# Nanobody swaps against a YCII-related domain-containing protein

Target, a YCII-related domain-containing protein from the Terrabacteria group: MEYLYRLTLIKRLLKEENWTKADEKIVTDHFHHLKSWTEEGKVVMAGRTTNEDASQFGIVIFYATNAQEAEHMMNEDPAIKKGIMKGELFPFKIALQG

Starting nanobody, numbered sequentially: QVQLQESGGGLVQAGGSLRVSCAASGRGFIIEDAAWFRQAPGKEREFLAAMTLSGRASYGDSVRGRFTISRDYAKNSVDLQLDGLRPEDTAVYYCAALISRGLTSPGGSKIYWGQGTQVTVSS

Co-folded model of the target and the binder:
């Protein structure tokens, strides 16, 4: 079954000067985590909007067997787990894919 | 502070191969879209190849079929494999890339250029 989670950055990190080395490590771990799941076929795509205002967000489209597993998988994302991003889960349907 | 750095240039005989690499330094930064160019003395900078963050590649007409662009996510690099090299391929090879902190980077991405790596093809 397809699912989507939407990612938003916490307010503290909307300003470049507020990033710590710990935050930088978390976002690096987050990227490699999603890359690993993409290589395993669990993630269909991940991306972000390119606007530069506070309304920007990322998305992860992925497979899970049910909603409980989907929520577990979302919460294992290092950025969500370590609290630098917020995640919101949706059941999803891929209608078209290029 | 992020820097974009090319490596892998050198001297090679005609018909030979080289792999040039474009890597971003700095923790927490991701190369997004990237492109390779070259410039020989007295000539304009020429587009060779580009790759999006998602892995879609495109090529300039003069190098299609001989050069291959690829991405190494583990090294955070975008590489250009140069095959079937000719003396006319002698140039400084440059990479340019959009670099960001990843999926939800504040302030978006910025364009960076490397310093270039010399490729010399002997006849």
């Amino acid at each position: 079954m397809e699912y989507l989670y939407r990612l938003t950055l916490i307010k503290r990190l909307l300003k470049e000067e507020n990033w710590t080395k710990a935050d930088e490590k978390i976002v690096t771990d987050h990227f490699h985590h999603l890359k690993s799941w993409t290589e395993e076929g669990k993630v269909v795509m991940a991306g972000r909007t390119t606007n530069e205002d506070a309304s920007q967000f990322g998305i992860v489209i992925f497979y899970a067997t049910n909603a409980q597993e989907a929520e577990h998988m979302m919460n294992e994302d290092p950025a969500i787990k370590k609290g630098i991003m917020k995640g919101e889960l949706f059941p999803f349907k891929i209608a078209l894919q290029g | 502070q992020v820097q974009l750095q090319e490596s892998g240039g050198g001297l090679v005989q005609a018909g030979g191969s080289l792999r040039v690499s474009c890597a971003a330094s700095g923790r927490g930064f991701i190369i997004e879209d990237a492109a390779w160019f070259r410039q020989a003395p007295g000539k304009e900078r020429e587009f060779l190849a580009a790759m999006t963050l998602s892995g879609r590649a495109s090529y300039g007409d003069s190098v299609r079929g001989r050069f291959t662009i690829s991405r190494d996510y583990a090294k955070n690099s975008v590489d250009l494999q140069l095959d079937g090299l000719r003396p006319e391929d002698t140039a400084v090879y440059y990479c340019a890339a959009l670099i960001s902190r990843g999926l939800t980077s504040p302030g978006g991405s910025k364009i960076y250029w490397g310093q270039g790596t010399q490729v010399t093809v002997s006849s």

All structures and binding effects here were computed, not measured.

## 1. Gly28Ser

Binder Gly28, in CDR1, grazed the target's helical Glu24, Val27 and Thr28. Here Gly28Ser was predicted to lower binding. The mutant could not be placed reliably, so contacts offered no explanation. The starting design remained the template.

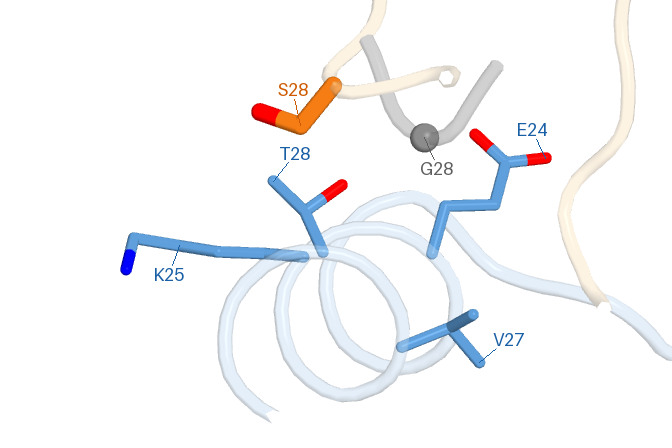
Gly28Ser near Glu24, Val27 and Thr28, with the old side chain gray, the new one orange and target residues blue. Here and below, any dashes link polar atoms that lie close in one sampled model; a bond that most other predictions lack is treated as absent in the text.

## 2. Glu32Asp

In CDR1, Glu32 formed a salt bridge with target Arg48, a strand residue. The predicted effect of Glu32Asp on affinity was beneficial, and the mutant became the template. The bridge persisted and binder Ser109 gained a hydrogen bond to target Glu52, although some other CDR3 contacts lapsed. The shorter acid may have let the loops settle more favorably.

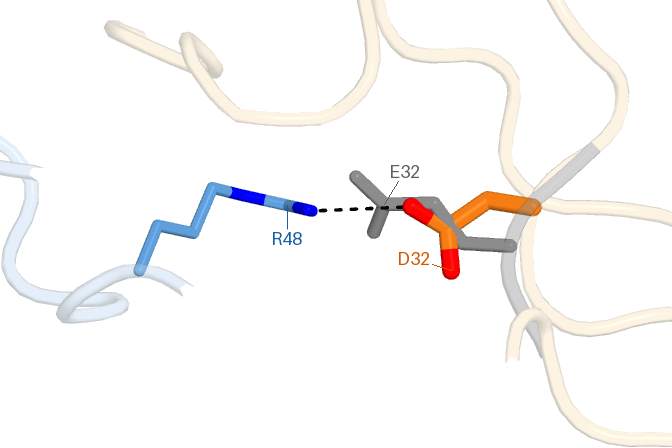
Glu32Asp beside target Arg48.

## 3. Ile30Trp

Ile30 of CDR1 rested against target Phe31. With Ile30Trp, recognition of the target was expected to deteriorate, and the template stayed. Tryptophan reached target Thr28 as well as Phe31, but binder Leu53 lost its hold on Phe31, perhaps crowded out by the large ring.

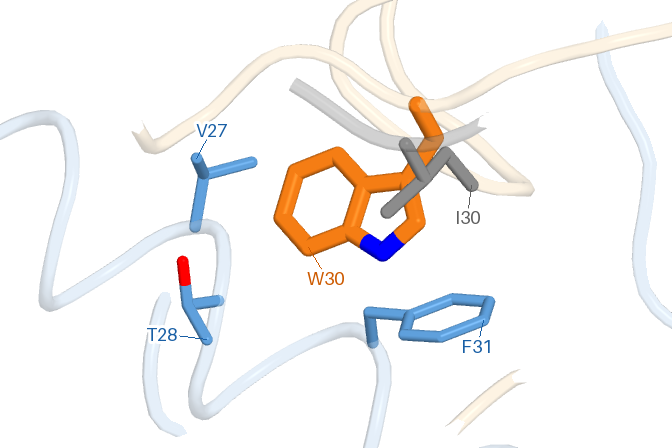
Ile30Trp near target Thr28 and Phe31.

## 4. Arg101Gly

Arg101, in CDR3, paired with target Glu16 and lay against Trp19. The computed annotation for Arg101Gly was strongly affinity-enhancing, making this mutant the template. Glycine itself made little contact, but binder Gly28 gained backbone hydrogen bonds to target Glu24 and Thr28, and binder Phe29 settled onto Trp19. Removing arginine probably made room for CDR1, outweighing the lost salt bridge.

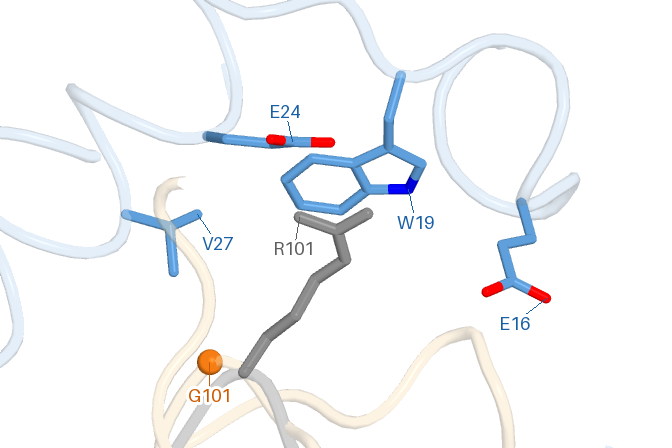
Arg101Gly with target Glu16, Trp19, Glu24 and Val27.

## 5. Thr104Val

Thr104 of CDR3 nestled against target Leu9, Val27 and Met85. Here Thr104Val was predicted to keep binding about steady, and threonine was retained. Valine lost Val27 but held Leu9 and Met85. Its similar branched shape apparently served this nonpolar patch without a hydroxyl.

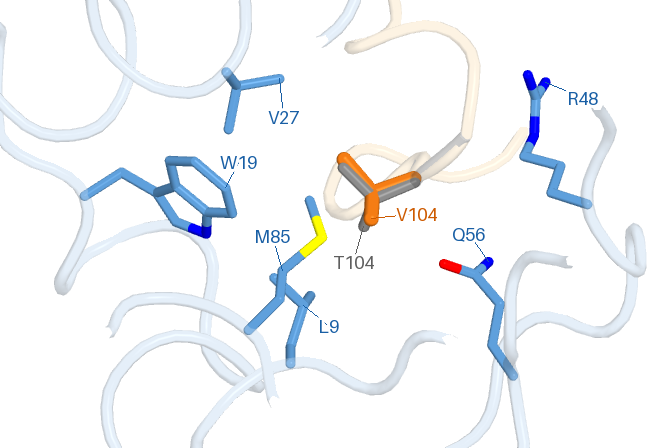
Thr104Val near target Leu9, Val27 and Met85.

## 6. Thr104Asp

The same threonine, against target Leu9, Val27 and Met85, was next swapped for aspartate. The modelled effect on affinity was severely detrimental, so the template stood. Asp104 barely met the target, binder Ser105 lost target Arg48 and Gln56, and binder Ser109 lost its backbone bond to target Glu52. A charge was probably costly to bury among nonpolar side chains.

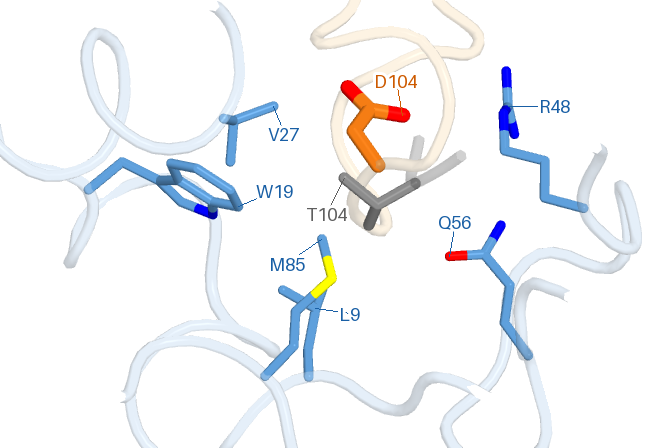
Thr104Asp near target Leu9, Val27, Arg48 and Gln56.

## 7. Leu103Ile

Leu103 of CDR3 sat between target helix residues His30 and Leu34 and strand residues Ala46 and Gly47. Should Leu103Ile be made, the prediction ran, recognition would deteriorate, so leucine stayed. Isoleucine traded Gly47 for target Phe31, and binder Ser105 lost its backbone bond to target Gln56. Branching nearer the backbone may have fitted this pocket less well.

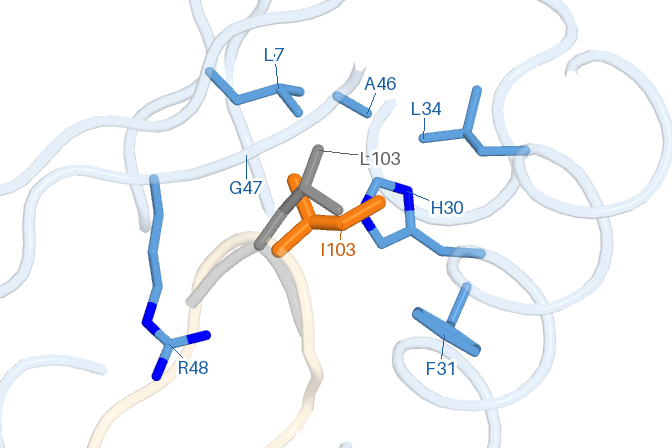
Leu103Ile among target His30, Phe31, Leu34, Ala46 and Gly47.

## 8. Ser105Gly

In CDR3, Ser105 leaned on target Arg48 and hydrogen-bonded to Gln56 through its backbone. Ser105Gly was annotated as strongly affinity-reducing in the prediction and was dropped. Glycine made only glancing contact. Despite some new packing nearby, backbone bonds from binder Gly102 to target Arg48 and binder Ser109 to target Glu52 disappeared, suggesting that added flexibility unsettled the loop.

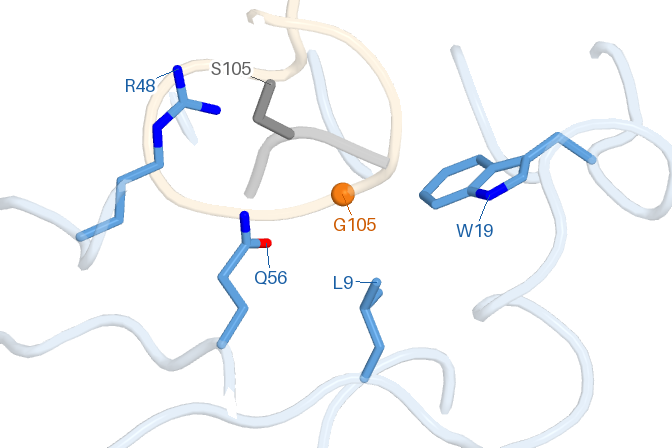
Ser105Gly near target Arg48 and Gln56.

## 9. Pro106Glu

Pro106 of CDR3 lay against Trp19 in a target loop. Here Pro106Glu was predicted to lower binding sharply, and the template was unchanged. No dependable pose emerged to explain this, though glutamate would give up proline's rigidity and put a charge beside an aromatic ring.

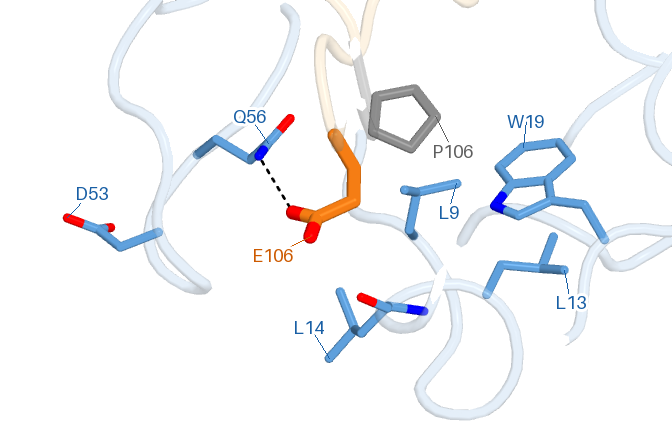
Pro106Glu near target Leu9, Leu14 and Trp19.

## 10. Gly28Asn

By now, the backbone of binder Gly28 hydrogen-bonded to target Glu24 and Thr28. The computed effect of Gly28Asn on affinity was beneficial, and it entered the template. Asparagine kept those bonds, packed against Glu24 and bonded to the backbone of target Lys21. Binder Phe29 took up target Val27, while binder Thr104 left it for target Trp19 and Gln56. The amide likely anchored CDR1 at a reach serine would lack, although serine had been tried on an earlier template.

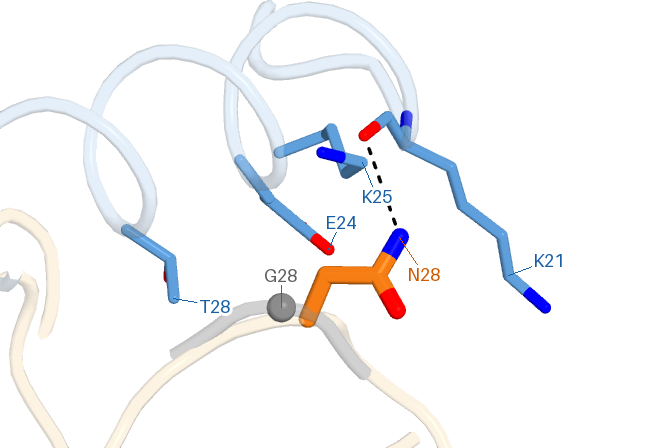
Gly28Asn beside target Lys21, Glu24 and Thr28.

## 11. Asp32Glu

Binder Asp32 held the salt bridge to target Arg48. With Asp32Glu, recognition was expected to deteriorate greatly, so aspartate stayed. The bridge survived, but binder Asn28, Phe29 and Thr104 lost target Lys21, Val27 and Trp19, respectively. As in the second mutant, length seemed decisive, with the longer acid probably displacing the loops.

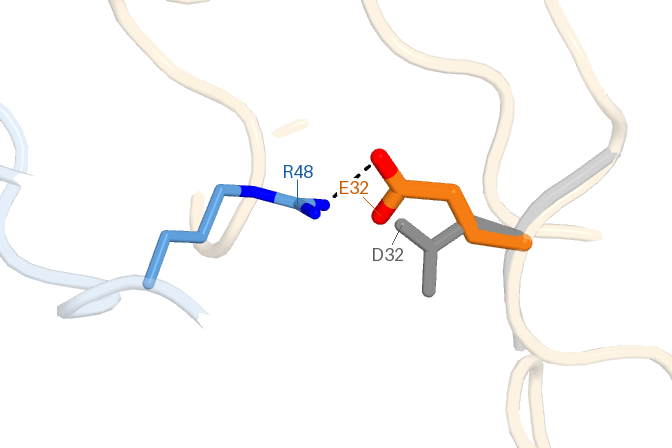
Asp32Glu beside target Arg48.

## 12. Ser100Tyr

Ser100, in CDR3, only brushed target Arg48. The predicted annotation for Ser100Tyr was strongly affinity-reducing, and the swap was discarded. Tyrosine packed against target Val27, His30 and Phe31, but the pose shifted. New packing elsewhere came with the loss of binder Arg27's contacts with target Glu16 and Glu24, and of binder Asn28's bond to target Lys21. The ring probably pried CDR1 out of position.

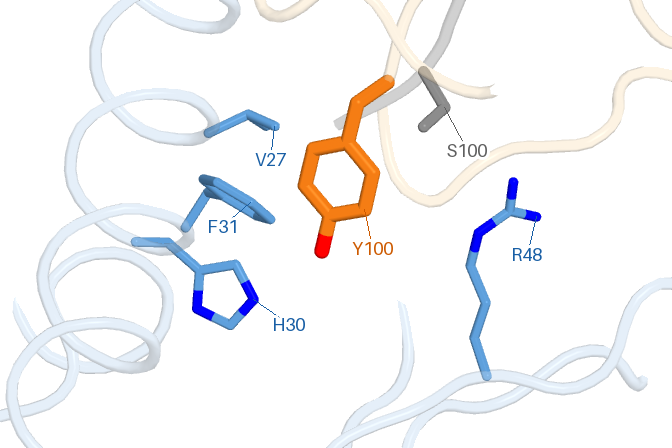
Ser100Tyr near target Val27, His30, Phe31 and Arg48.

## 13. Gly102Gln

Gly102 of CDR3 made a backbone hydrogen bond to target Arg48. Here Gly102Gln was predicted to lower binding greatly, leaving the template as it was. Glutamine found no lasting contact, and binder Asn28, Phe29 and Thr104 lost target Lys21, Val27 and Gln56, respectively. The loop may have needed glycine's small size or backbone freedom.

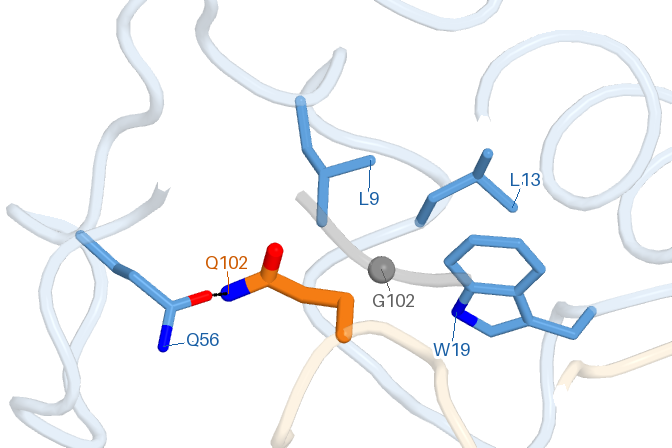
Gly102Gln with target Leu9, Leu13, Trp19 and Gln56, the old binder laid onto the new pose.

## 14. Gly102Val

The same glycine, bonded to target Arg48, was then swapped for valine. The expected effect on affinity was severely detrimental, and glycine was kept. Valine preserved the bond and touched target His30, but binder Leu103 moved from target Leu34 and Ala46 toward Arg48, and binder Asn28 lost target Lys21. Polar or not, a side chain here appeared to disturb its neighbors.

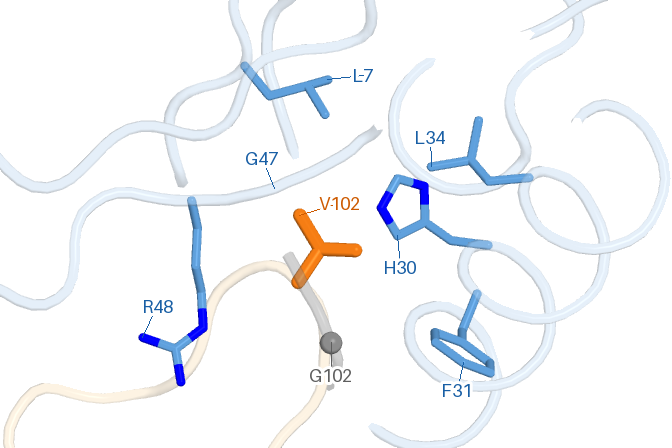
Gly102Val near target His30, Leu34 and Arg48.

## 15. Asn28Arg

Binder Asn28 hydrogen-bonded to target Lys21, Glu24 and Thr28. Were Asn28Arg made, recognition was predicted to deteriorate, so the template kept asparagine. Arginine packed against target Glu24 and Lys25 but retained only the bond to Thr28. Lost hydrogen bonds and repulsion from the positive Lys25 were the likely costs.

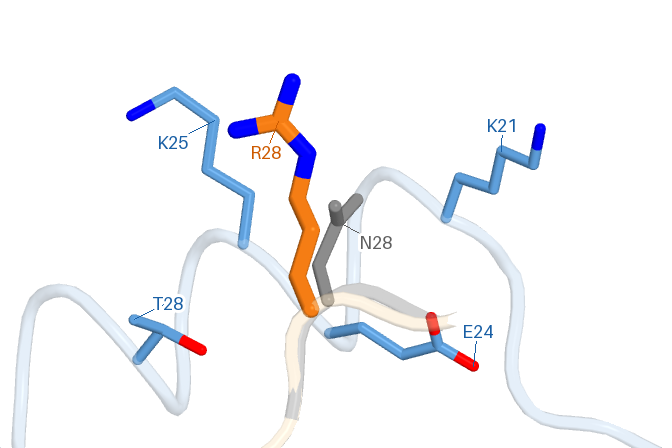
Asn28Arg beside target Lys21, Glu24, Lys25 and Thr28.

## 16. Thr104Gly

Binder Thr104 now touched target Leu9, Trp19 and Met85 and hydrogen-bonded to Gln56. The computed annotation for Thr104Gly was strongly affinity-reducing, and threonine remained. Glycine scarcely reached the patch, and binder Ser105 lost target Arg48 and Gln56. Together with valine and aspartate, this suggested a need for compact, uncharged bulk.

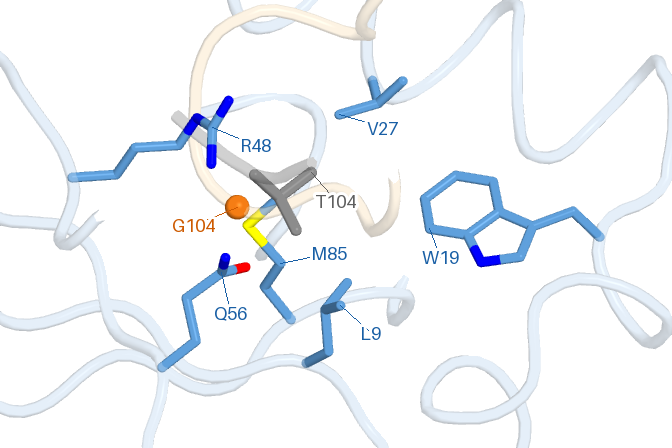
Thr104Gly near target Leu9, Trp19, Gln56 and Met85.

## 17. Ile30Phe

Binder Ile30 still rested on target Phe31. Here Ile30Phe was predicted to lower binding and was not adopted. The ring added target Thr28 and His32, while binder Thr104 exchanged target Trp19 and Gln56 for Val27. As with tryptophan, a larger footprint seemed to come at the expense of fit elsewhere.

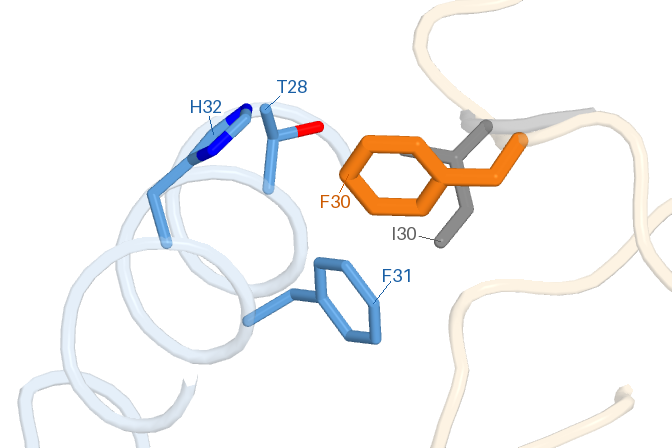
Ile30Phe near target Thr28, Phe31 and His32.

## The final design and what the target wants

The best design carried Gly28Asn/Glu32Asp/Arg101Gly. It had a confidently modelled interface and was predicted to bind far better than the start.

Final nanobody: QVQLQESGGGLVQAGGSLRVSCAASGRNFIIDDAAWFRQAPGKEREFLAAMTLSGRASYGDSVRGRFTISRDYAKNSVDLQLDGLRPEDTAVYYCAALISGGLTSPGGSKIYWGQGTQVTVSS

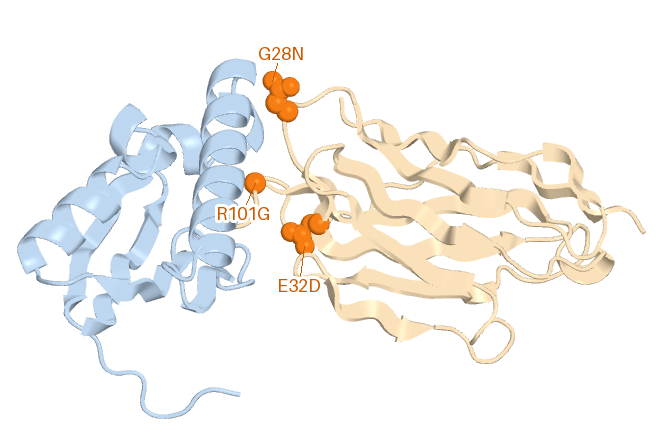
The final complex, with the target pale blue, the binder pale orange and side chains that differ from the start as orange spheres.

The predictions favored a CDR1 lying close along the target's helix, with a neutral amide at binder position 28 bonding to target Lys21, isoleucine at 30 against target Phe31, and the shorter acid at 32 facing target Arg48. Binder Arg27 paired with target Glu16 and Glu24, Phe29 covered target Trp19 and Val27, and Leu53 and Tyr73 joined in on target Phe31, though none of these binder residues was varied.

In CDR3, they favored a small residue at 100, glycines at 101 and 102, and leucine at 103 in the pocket by target His30, Leu34 and Ala46. Position 104 called for a compact, uncharged, branched side chain against target Leu9 and Met85. Serine at 105 and proline at 106 held the loop against target Gln56 and Trp19.

The predictions disfavored aromatic rings at binder positions 30 and 100, serine or arginine at 28, isoleucine at 103, acids at 104 or 106, and glycine at 104 or 105. An extra local contact was generally a poor trade when it dislodged the rest of either loop.